A tyrosine on one of the target's helices marks this site, with a glycine-containing loop and an arginine farther along the surface. The target is an HTH luxR-type domain-containing protein, and the binder is a 64-residue minibinder. All structures and binding outcomes here are computed, with no experiment behind them.

Target: MSARPARPPATYLDLTPAQVRIAQKVAEGKSTYAIASDLTITAGTINVQMKHCGQKLGVSGRAAVVHACYVTGQLKRPGKAAFPETLSDAETETWRMIATGATSKDYADRARISRDEALQRIRALRQRVRAHNDPHLVTLGWTYGVIDESLVEMISGTVLRALAPA

Starting binder: MKITKDEAYEGTFEFVFNNPELKGAKLAAFIAARKKQLREAAERGDLDPKDLEIVLADIDKHYN

Modelled complex:
């Protein structure tokens, strides 16, 4: 049996320019309404394009797509800054759960807390760091160094090899 | 409790995106319940009627 190419070329998995424009605005914490207005597209188109980004990156959820974009270099990583206050272990764990695409139920199960407590931890963290939404929280996590390119458990090795920079 | 236009979009479009198991009949049921919730919020004065109109139009455009 002759070998045949089983994997797509690396450029096949790159986000299109349109996908990068949408993903960048999502990463900046812009609302769906603001993105649709800025780009003259619909809320539905944003969801379709973000779904395609997730399919290319092998992740699900807007926050996880943004994190995977930073890991794989599909978006330029934000400049680093120090957060001026001490962050708790629970806050760091909340950030990691959001970046990996964990649902509030997944977070609750893994931390052995109620779903209501998981939701409250997410809301409290977003409020404390002034994150507009979960994707923005991911970007702030990269800015403050709470999360970085070592957080890859949700991204397949195939995608990492195809896209990640040297 | 007041609901901004952005929160109305987040609880609809972003919620559906982040919950991919919402398909077919489950999605239709969620959308129907969400539209009812948003209308009731506007009736209470918790959502601006102009924002309700905009969000409902987008929901119908995409999910109708």
């Amino acid at each position: 049996m002759s070998a045949r190419p089983a994997r797509p070329p690396a450029t096949y998995l790159d986000l299109t320019p349109a996908q990068v424009r949408i993903a960048q605005k999502v990463a900046e914490g812009k609302s769906t309404y603001a993105i649709a207005s800025d780009l003259t597209i619909t809320a539905g188109t944003i969801n379709v394009q973000m779904k395609h980004c997730g399919q290319k990156l092998g992740v699900s959820g807007r926050a996880a797509v943004v994190h995977a974009c930073y890991v794989t270099g599909q978006l330029k990583r934000p400049g680093k800054a120090a957060f001026p206050e001490t962050l708790s272990d629970a806050e760091t764990e909340t950030w990691r759960m959001i970046a990996t695409g964990a649902t509030s139920k997944d977070y609750a199960d893994r931390a052995r807390i109620s779903r209501d407590e998981a939701l409250q931890r997410i809301r409290a963290l977003r409020q404390r760091v002034r994150a507009h939404n979960d994707p923005h929280l991911v970007t702030l996590g990269w800015t403050y160094g709470v999360i970085d390119e070592s957080l890859v458990e949700m991204i397949s090795g195939t995608v990492l090899r195809a896209l990640a920079p040297a | 409790m007041k609901i901004t236009k952005d929160e109305a979009y987040e609880g609809t479009f972003e919620f559906v995106f982040n919950n991919p198991e919402l398909k077919g009949a489950k999605l239709a049921a969620f959308i129907a319940a969400r539209k009812k919730q948003l209308r009731e919020a506007a009736e209470r004065g918790d959502l601006d009627p102009k924002d309700l109109e905009i969000v409902l139009a987008d929901i119908d455009k995409h999910y109708n």

Each trial alters the current lead, initially the starting binder, and swaps carry forward only where stated. Residues are the binder's unless marked as the target's.

## Trial 1

Q: Phe17, on helix 1, rests against target Asn47, Met50, Lys51, Gly61 and Arg62. With glycine in its place, which way would binding move?

A: Far downward, most likely. No reliable complex emerges, probably because glycine leaves that patch uncovered and loosens the helix.

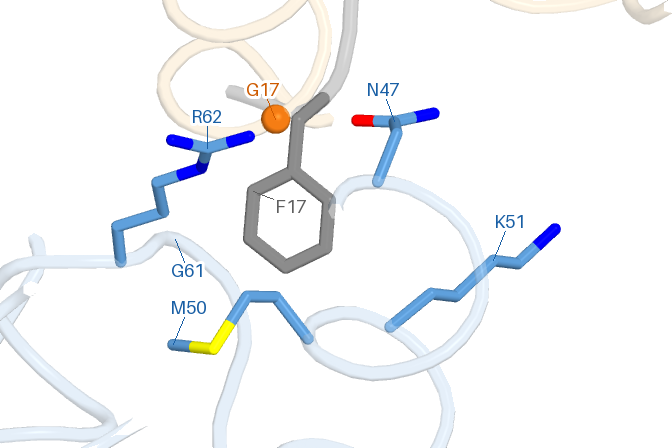
Glycine (orange) in place of Phe17 (gray), with target Met50, Lys51 and Arg62 (blue). In every panel, a dashed line is a polar contact in that particular model; the description keeps to bonds found in a majority of the models.

## Trial 2

Q: Tyr9, on helix 1, touches target Tyr33 and Ala43, while Tyr63, on helix 3, grazes target Asn47. Is phenylalanine in place of each likely to make the binder stickier?

A: No, it is predicted to be less sticky, with uncertain placement. Either lost hydroxyl could matter.

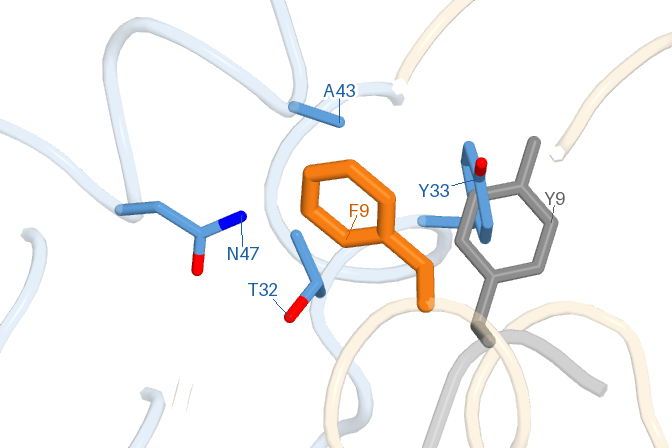
Phenylalanine in place of Tyr9, with target Tyr33 and Ala43.

## Trial 3

Q: Glu10, on helix 1, forms a salt bridge with target Arg126. Does aspartate in its place make a better binder?

A: Yes, a far better one in prediction, and it becomes the current lead. Asp10 hydrogen-bonds to the backbone and side chain of target Thr32, suggesting that a shorter acid fits here. The binder shifts: Tyr9 gains a hydrogen bond to target Asn47, while Phe13 leaves target Ala43.

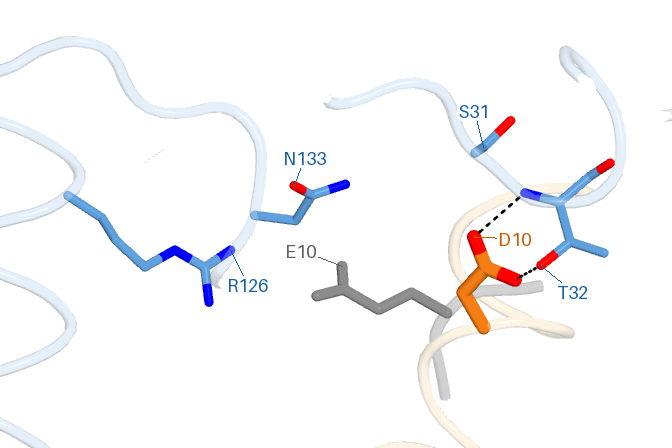
Aspartate in place of Glu10, with target Thr32 and Arg126.

## Trial 4

Q: On helix 1, Asp6 hydrogen-bonds to target Ser31, and Glu14 pairs with target Arg126 near target Asp134. Do asparagine in place of Asp6 and aspartate in place of Glu14 make binding less effective?

A: Yes, predicted binding is much weaker, with no dependable arrangement. Lost charge or shortened reach may be responsible.

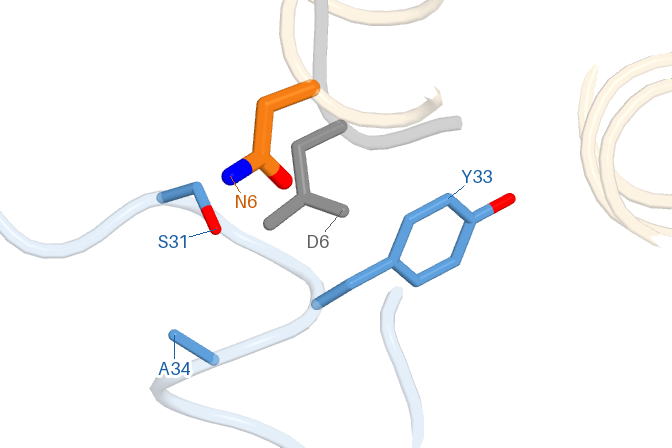
Asparagine in place of Asp6, overlaid on the earlier pose with target Ser31 and Tyr33.

## Trial 5

Q: Tyr9 now contacts target Thr32, Tyr33, Ala43 and Asn47, and Glu14 pairs with target Arg126. With glutamine in place of Tyr9 and phenylalanine in place of Glu14, where would binding go?

A: Steeply down, the prediction says, and docking is unresolved. Losing the ring, the salt bridge or both could explain it.

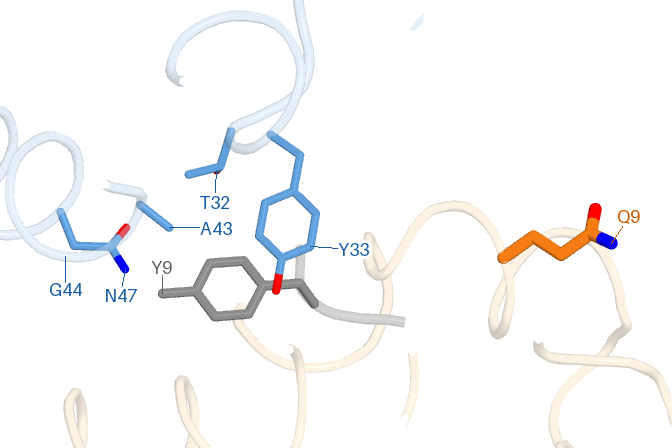
Glutamine in place of Tyr9, overlaid with target Tyr33 and Asn47.

## Trial 6

Q: Tyr9 hydrogen-bonds to target Asn47, and Asp10 to target Thr32. Would phenylalanine in place of Tyr9 and asparagine in place of Asp10 be stickier?

A: No, likely much less sticky, with no trustworthy modelled fit. Both swaps roughly preserve shape, hinting that the hydroxyl or the charge matters.

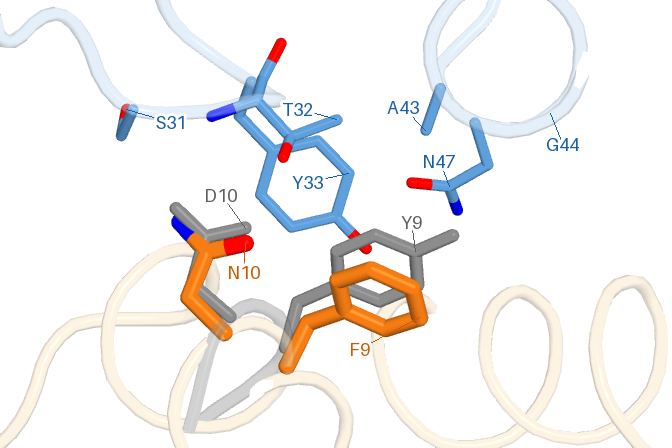
Phenylalanine and asparagine in place of Tyr9 and Asp10, overlaid with target Thr32 and Asn47.

## Trial 7

Q: Asn18, on helix 1, hydrogen-bonds to target Ser104 and Arg115, and Asp58, on helix 3, to target Tyr33. Is the binder better with phenylalanine in place of Asn18 and glutamate in place of Asp58?

A: No, it is predicted to be far poorer, and its position is unclear. Either larger side chain might crowd the interface.

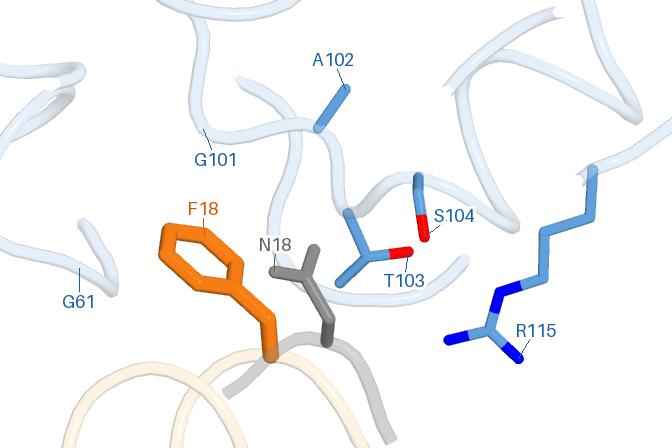
Phenylalanine in place of Asn18, overlaid with target Ser104 and Arg115.

## Trial 8

Q: Val55, on helix 3, leans on target Tyr33. Does leucine in its place make binding less effective?

A: Yes, much less in the model. Leucine finds no lasting contact, the binder moves, and the hydrogen bonds from Tyr9 to target Asn47 and Asp58 to target Tyr33 disappear. Compact valine apparently fits better beside the ring.

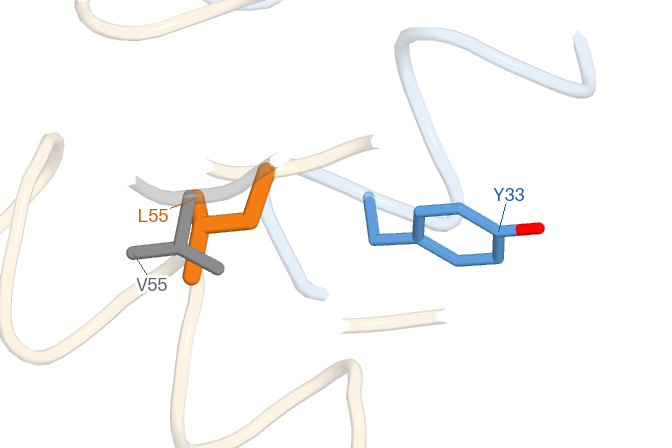
Leucine in place of Val55, with target Tyr33.

## Trial 9

Q: Asp6 hydrogen-bonds to target Ser31, and the loop residue Asn19 to target Arg115. How would binding move with tyrosine in place of Asp6 and tryptophan in place of Asn19?

A: A large fall is predicted, without a convincing complex. Bulky rings may suit one or both polar spots poorly.

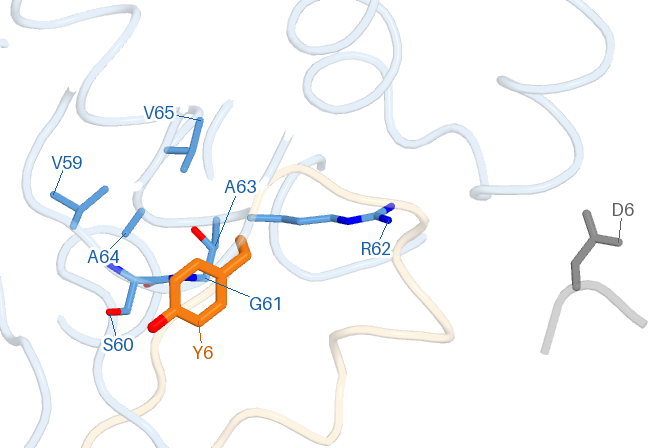
Tyrosine in place of Asp6, overlaid with target Ser60, Gly61 and Arg62.

## Trial 10

Q: Asp10 hydrogen-bonds to target Thr32. Is leucine in its place likely to be stickier?

A: No, expect it to be far less sticky. The binder cannot be placed reliably, probably because leucine's side chain cannot accept hydrogen bonds.

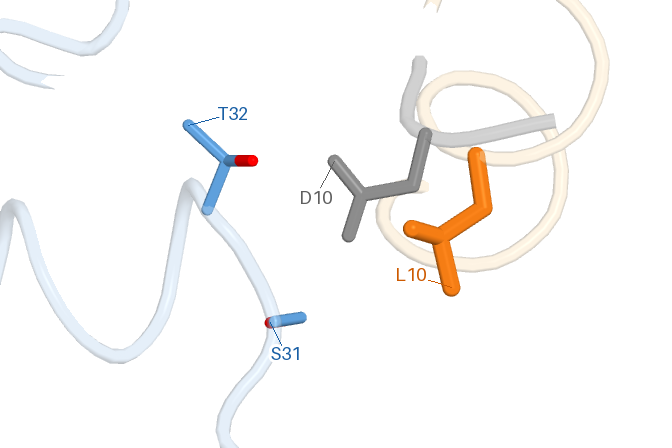
Leucine in place of Asp10, overlaid with target Ser31 and Thr32.

## Trial 11

Q: Lys5, on helix 1, lies against target Tyr33, and Asn18 bonds to target Ser104 and Arg115. Do phenylalanine in place of Lys5 and glutamate in place of Asn18 make a better binder?

A: No, a much poorer one by computation. With no settled complex, contacts cannot show why.

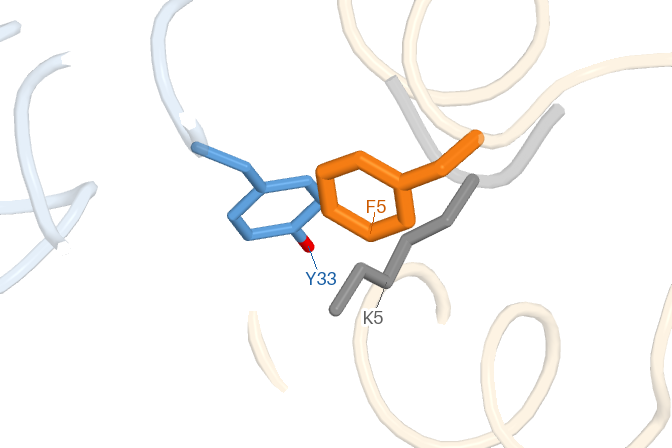
Phenylalanine in place of Lys5, overlaid with target Tyr33.

## Trial 12

Q: Asp6 touches target Ser31 and Tyr33. Does isoleucine in its place weaken binding?

A: Yes, greatly in prediction, leaving placement doubtful. Losing the hydrogen bond to target Ser31 is a plausible cause.

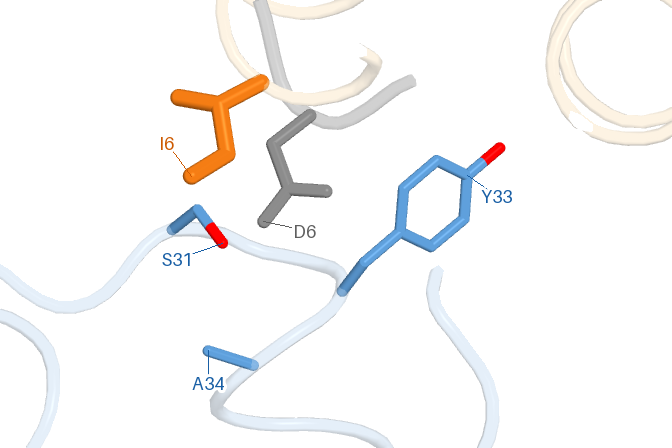
Isoleucine in place of Asp6, overlaid with target Ser31 and Tyr33.

## Trial 13

Q: Tyr9 hydrogen-bonds to target Asn47, and Asp58 to target Tyr33. Where does binding go with phenylalanine in place of Tyr9 and glutamate in place of Asp58?

A: Sharply downward in the model. Phe9 keeps the packing but loses the hydrogen bond, Glu58 turns to the backbone of target Ala43, and Val55 leaves target Tyr33 as the binder shifts. Either swap could be unseating it.

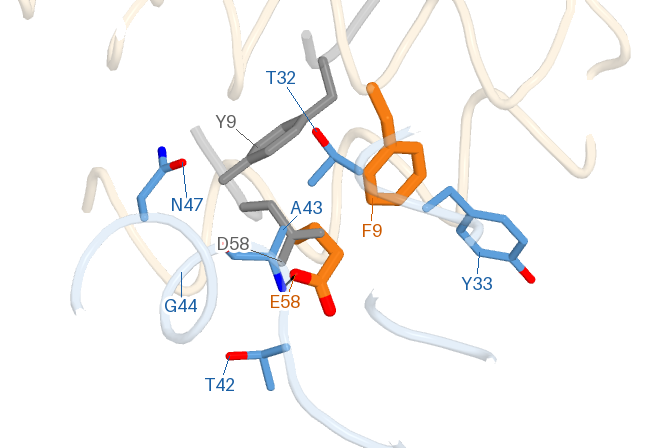
Phenylalanine and glutamate in place of Tyr9 and Asp58, with target Tyr33, Ala43 and Asn47.

## Trial 14

Q: Lys5 meets target Tyr33, and His62, on helix 3, meets target Asn47. Would phenylalanine in place of Lys5 and serine in place of His62 be stickier?

A: No, far less sticky by prediction, with no clear docking. Disturbed packing at either spot might explain it.

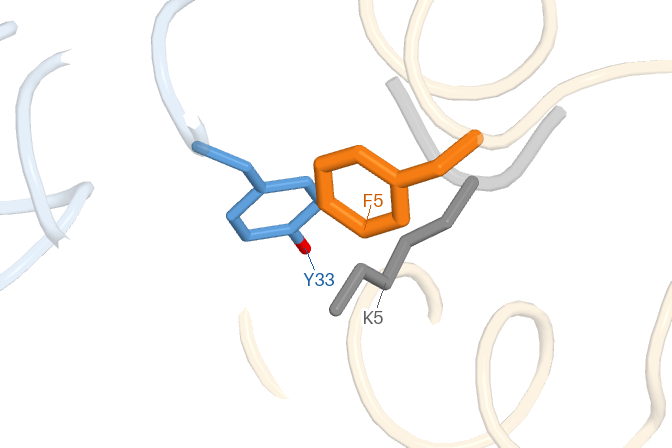
Phenylalanine in place of Lys5, overlaid with target Tyr33.

## Trial 15

Q: Phe13, on helix 1, only brushes target Asn47, while Asn18 bonds to target Ser104 and Arg115. Is the binder better with alanine in place of Phe13 and leucine in place of Asn18?

A: Yes, it is predicted to be better and becomes the current lead. Ala13 makes little contact, Leu18 nestles against target Gly61, Gly101 and Thr103, and Phe17 reaches target Gly54. Reduced bulk, new nonpolar packing or both may help.

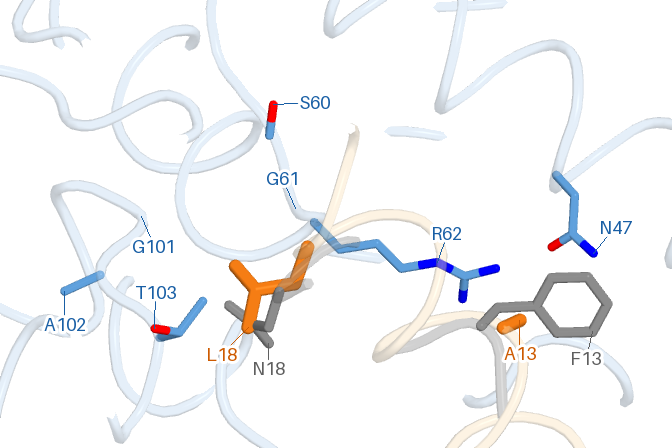
Alanine and leucine in place of Phe13 and Asn18, in the new pose with target Asn47, Gly61 and Thr103.

## Trial 16

Q: Glu14 now rests on target Arg62, and Phe17 sits in a pocket including target Met50, Gly54 and Val65. Do aspartate in place of Glu14 and tyrosine in place of Phe17 make binding less effective?

A: Yes, far less in prediction. Yet Asp14 gains a salt bridge to target Arg62, and Tyr17 hydrogen-bonds to the backbone of target Met50 while losing target Gly54. These contacts leave the drop unexplained, though burying a hydroxyl may be costly.

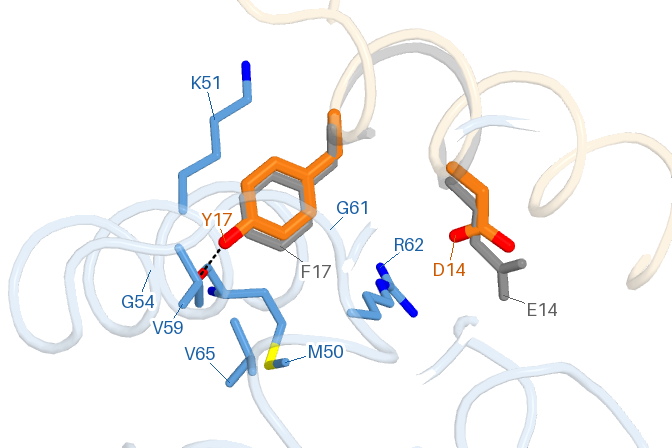
Aspartate and tyrosine in place of Glu14 and Phe17, with target Met50 and Arg62.

## Trial 17

Q: Lys5 and Tyr9 both touch target Tyr33, and Tyr9 bonds to target Asn47. Which way does binding move with methionine in place of Lys5 and leucine in place of Tyr9?

A: Far downward, as computed, with no credible complex. Losing tyrosine's ring and hydroxyl may hurt, though methionine could contribute.

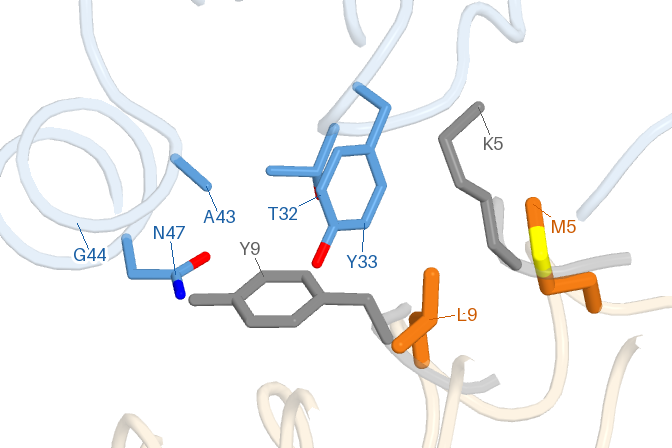
Methionine and leucine in place of Lys5 and Tyr9, with target Tyr33 and Asn47.

## Trial 18

Q: Asp6 still bonds to target Ser31 and touches target Tyr33. Is leucine in its place likely to be stickier?

A: No, predicted binding is much weaker and the fit uncertain. As with isoleucine, the missing polar contact probably matters.

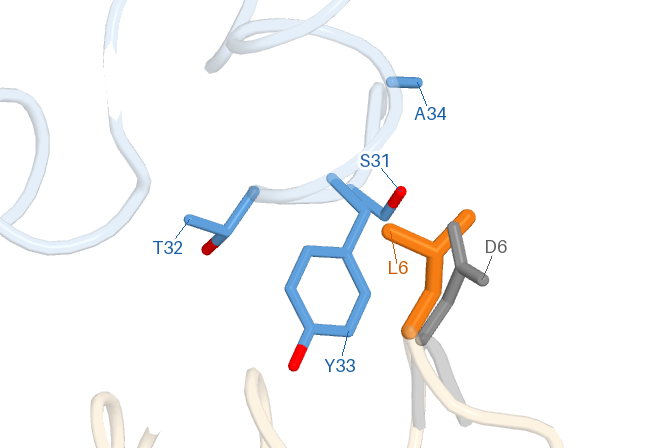
Leucine in place of Asp6, overlaid with target Ser31 and Tyr33.

## What the target wants

The best design comes from trial 15 and is predicted to bind far better than the start. It carries aspartate in place of Glu10, alanine in place of Phe13 and leucine in place of Asn18.

Final binder: MKITKDEAYDGTAEFVFLNPELKGAKLAAFIAARKKQLREAAERGDLDPKDLEIVLADIDKHYN

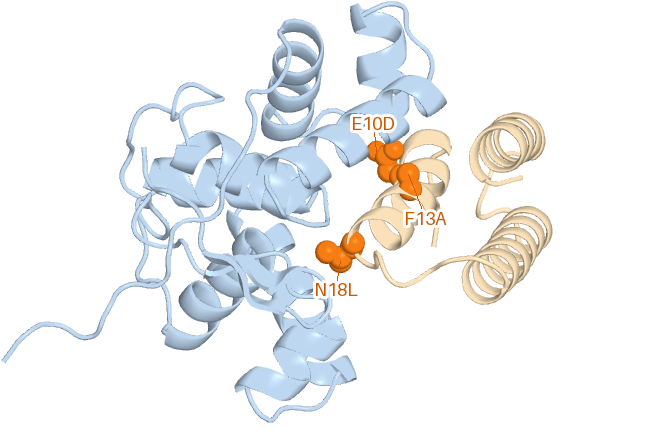
The final complex, with the target pale blue, the binder pale orange and changed side chains as orange spheres.

The predictions favor short acids at binder positions 6 and 10, hydrogen-bonding to target Ser31 and Thr32, and phenylalanine at 17, filling the pocket by target Met50 and Gly61. Around target Tyr33 they favor compact Val55, along with Lys5, Tyr9 and Asp58, though those three are only tested in paired swaps. Small Ala13 and nonpolar Leu18 are favored together.

They disfavor hydrophobic side chains at 6 and 10, the longer glutamate at 10, glycine at 17 and leucine at 55. Every pair of swaps that replaces Tyr9 or Glu14 also fares worse, so the predictions support keeping both.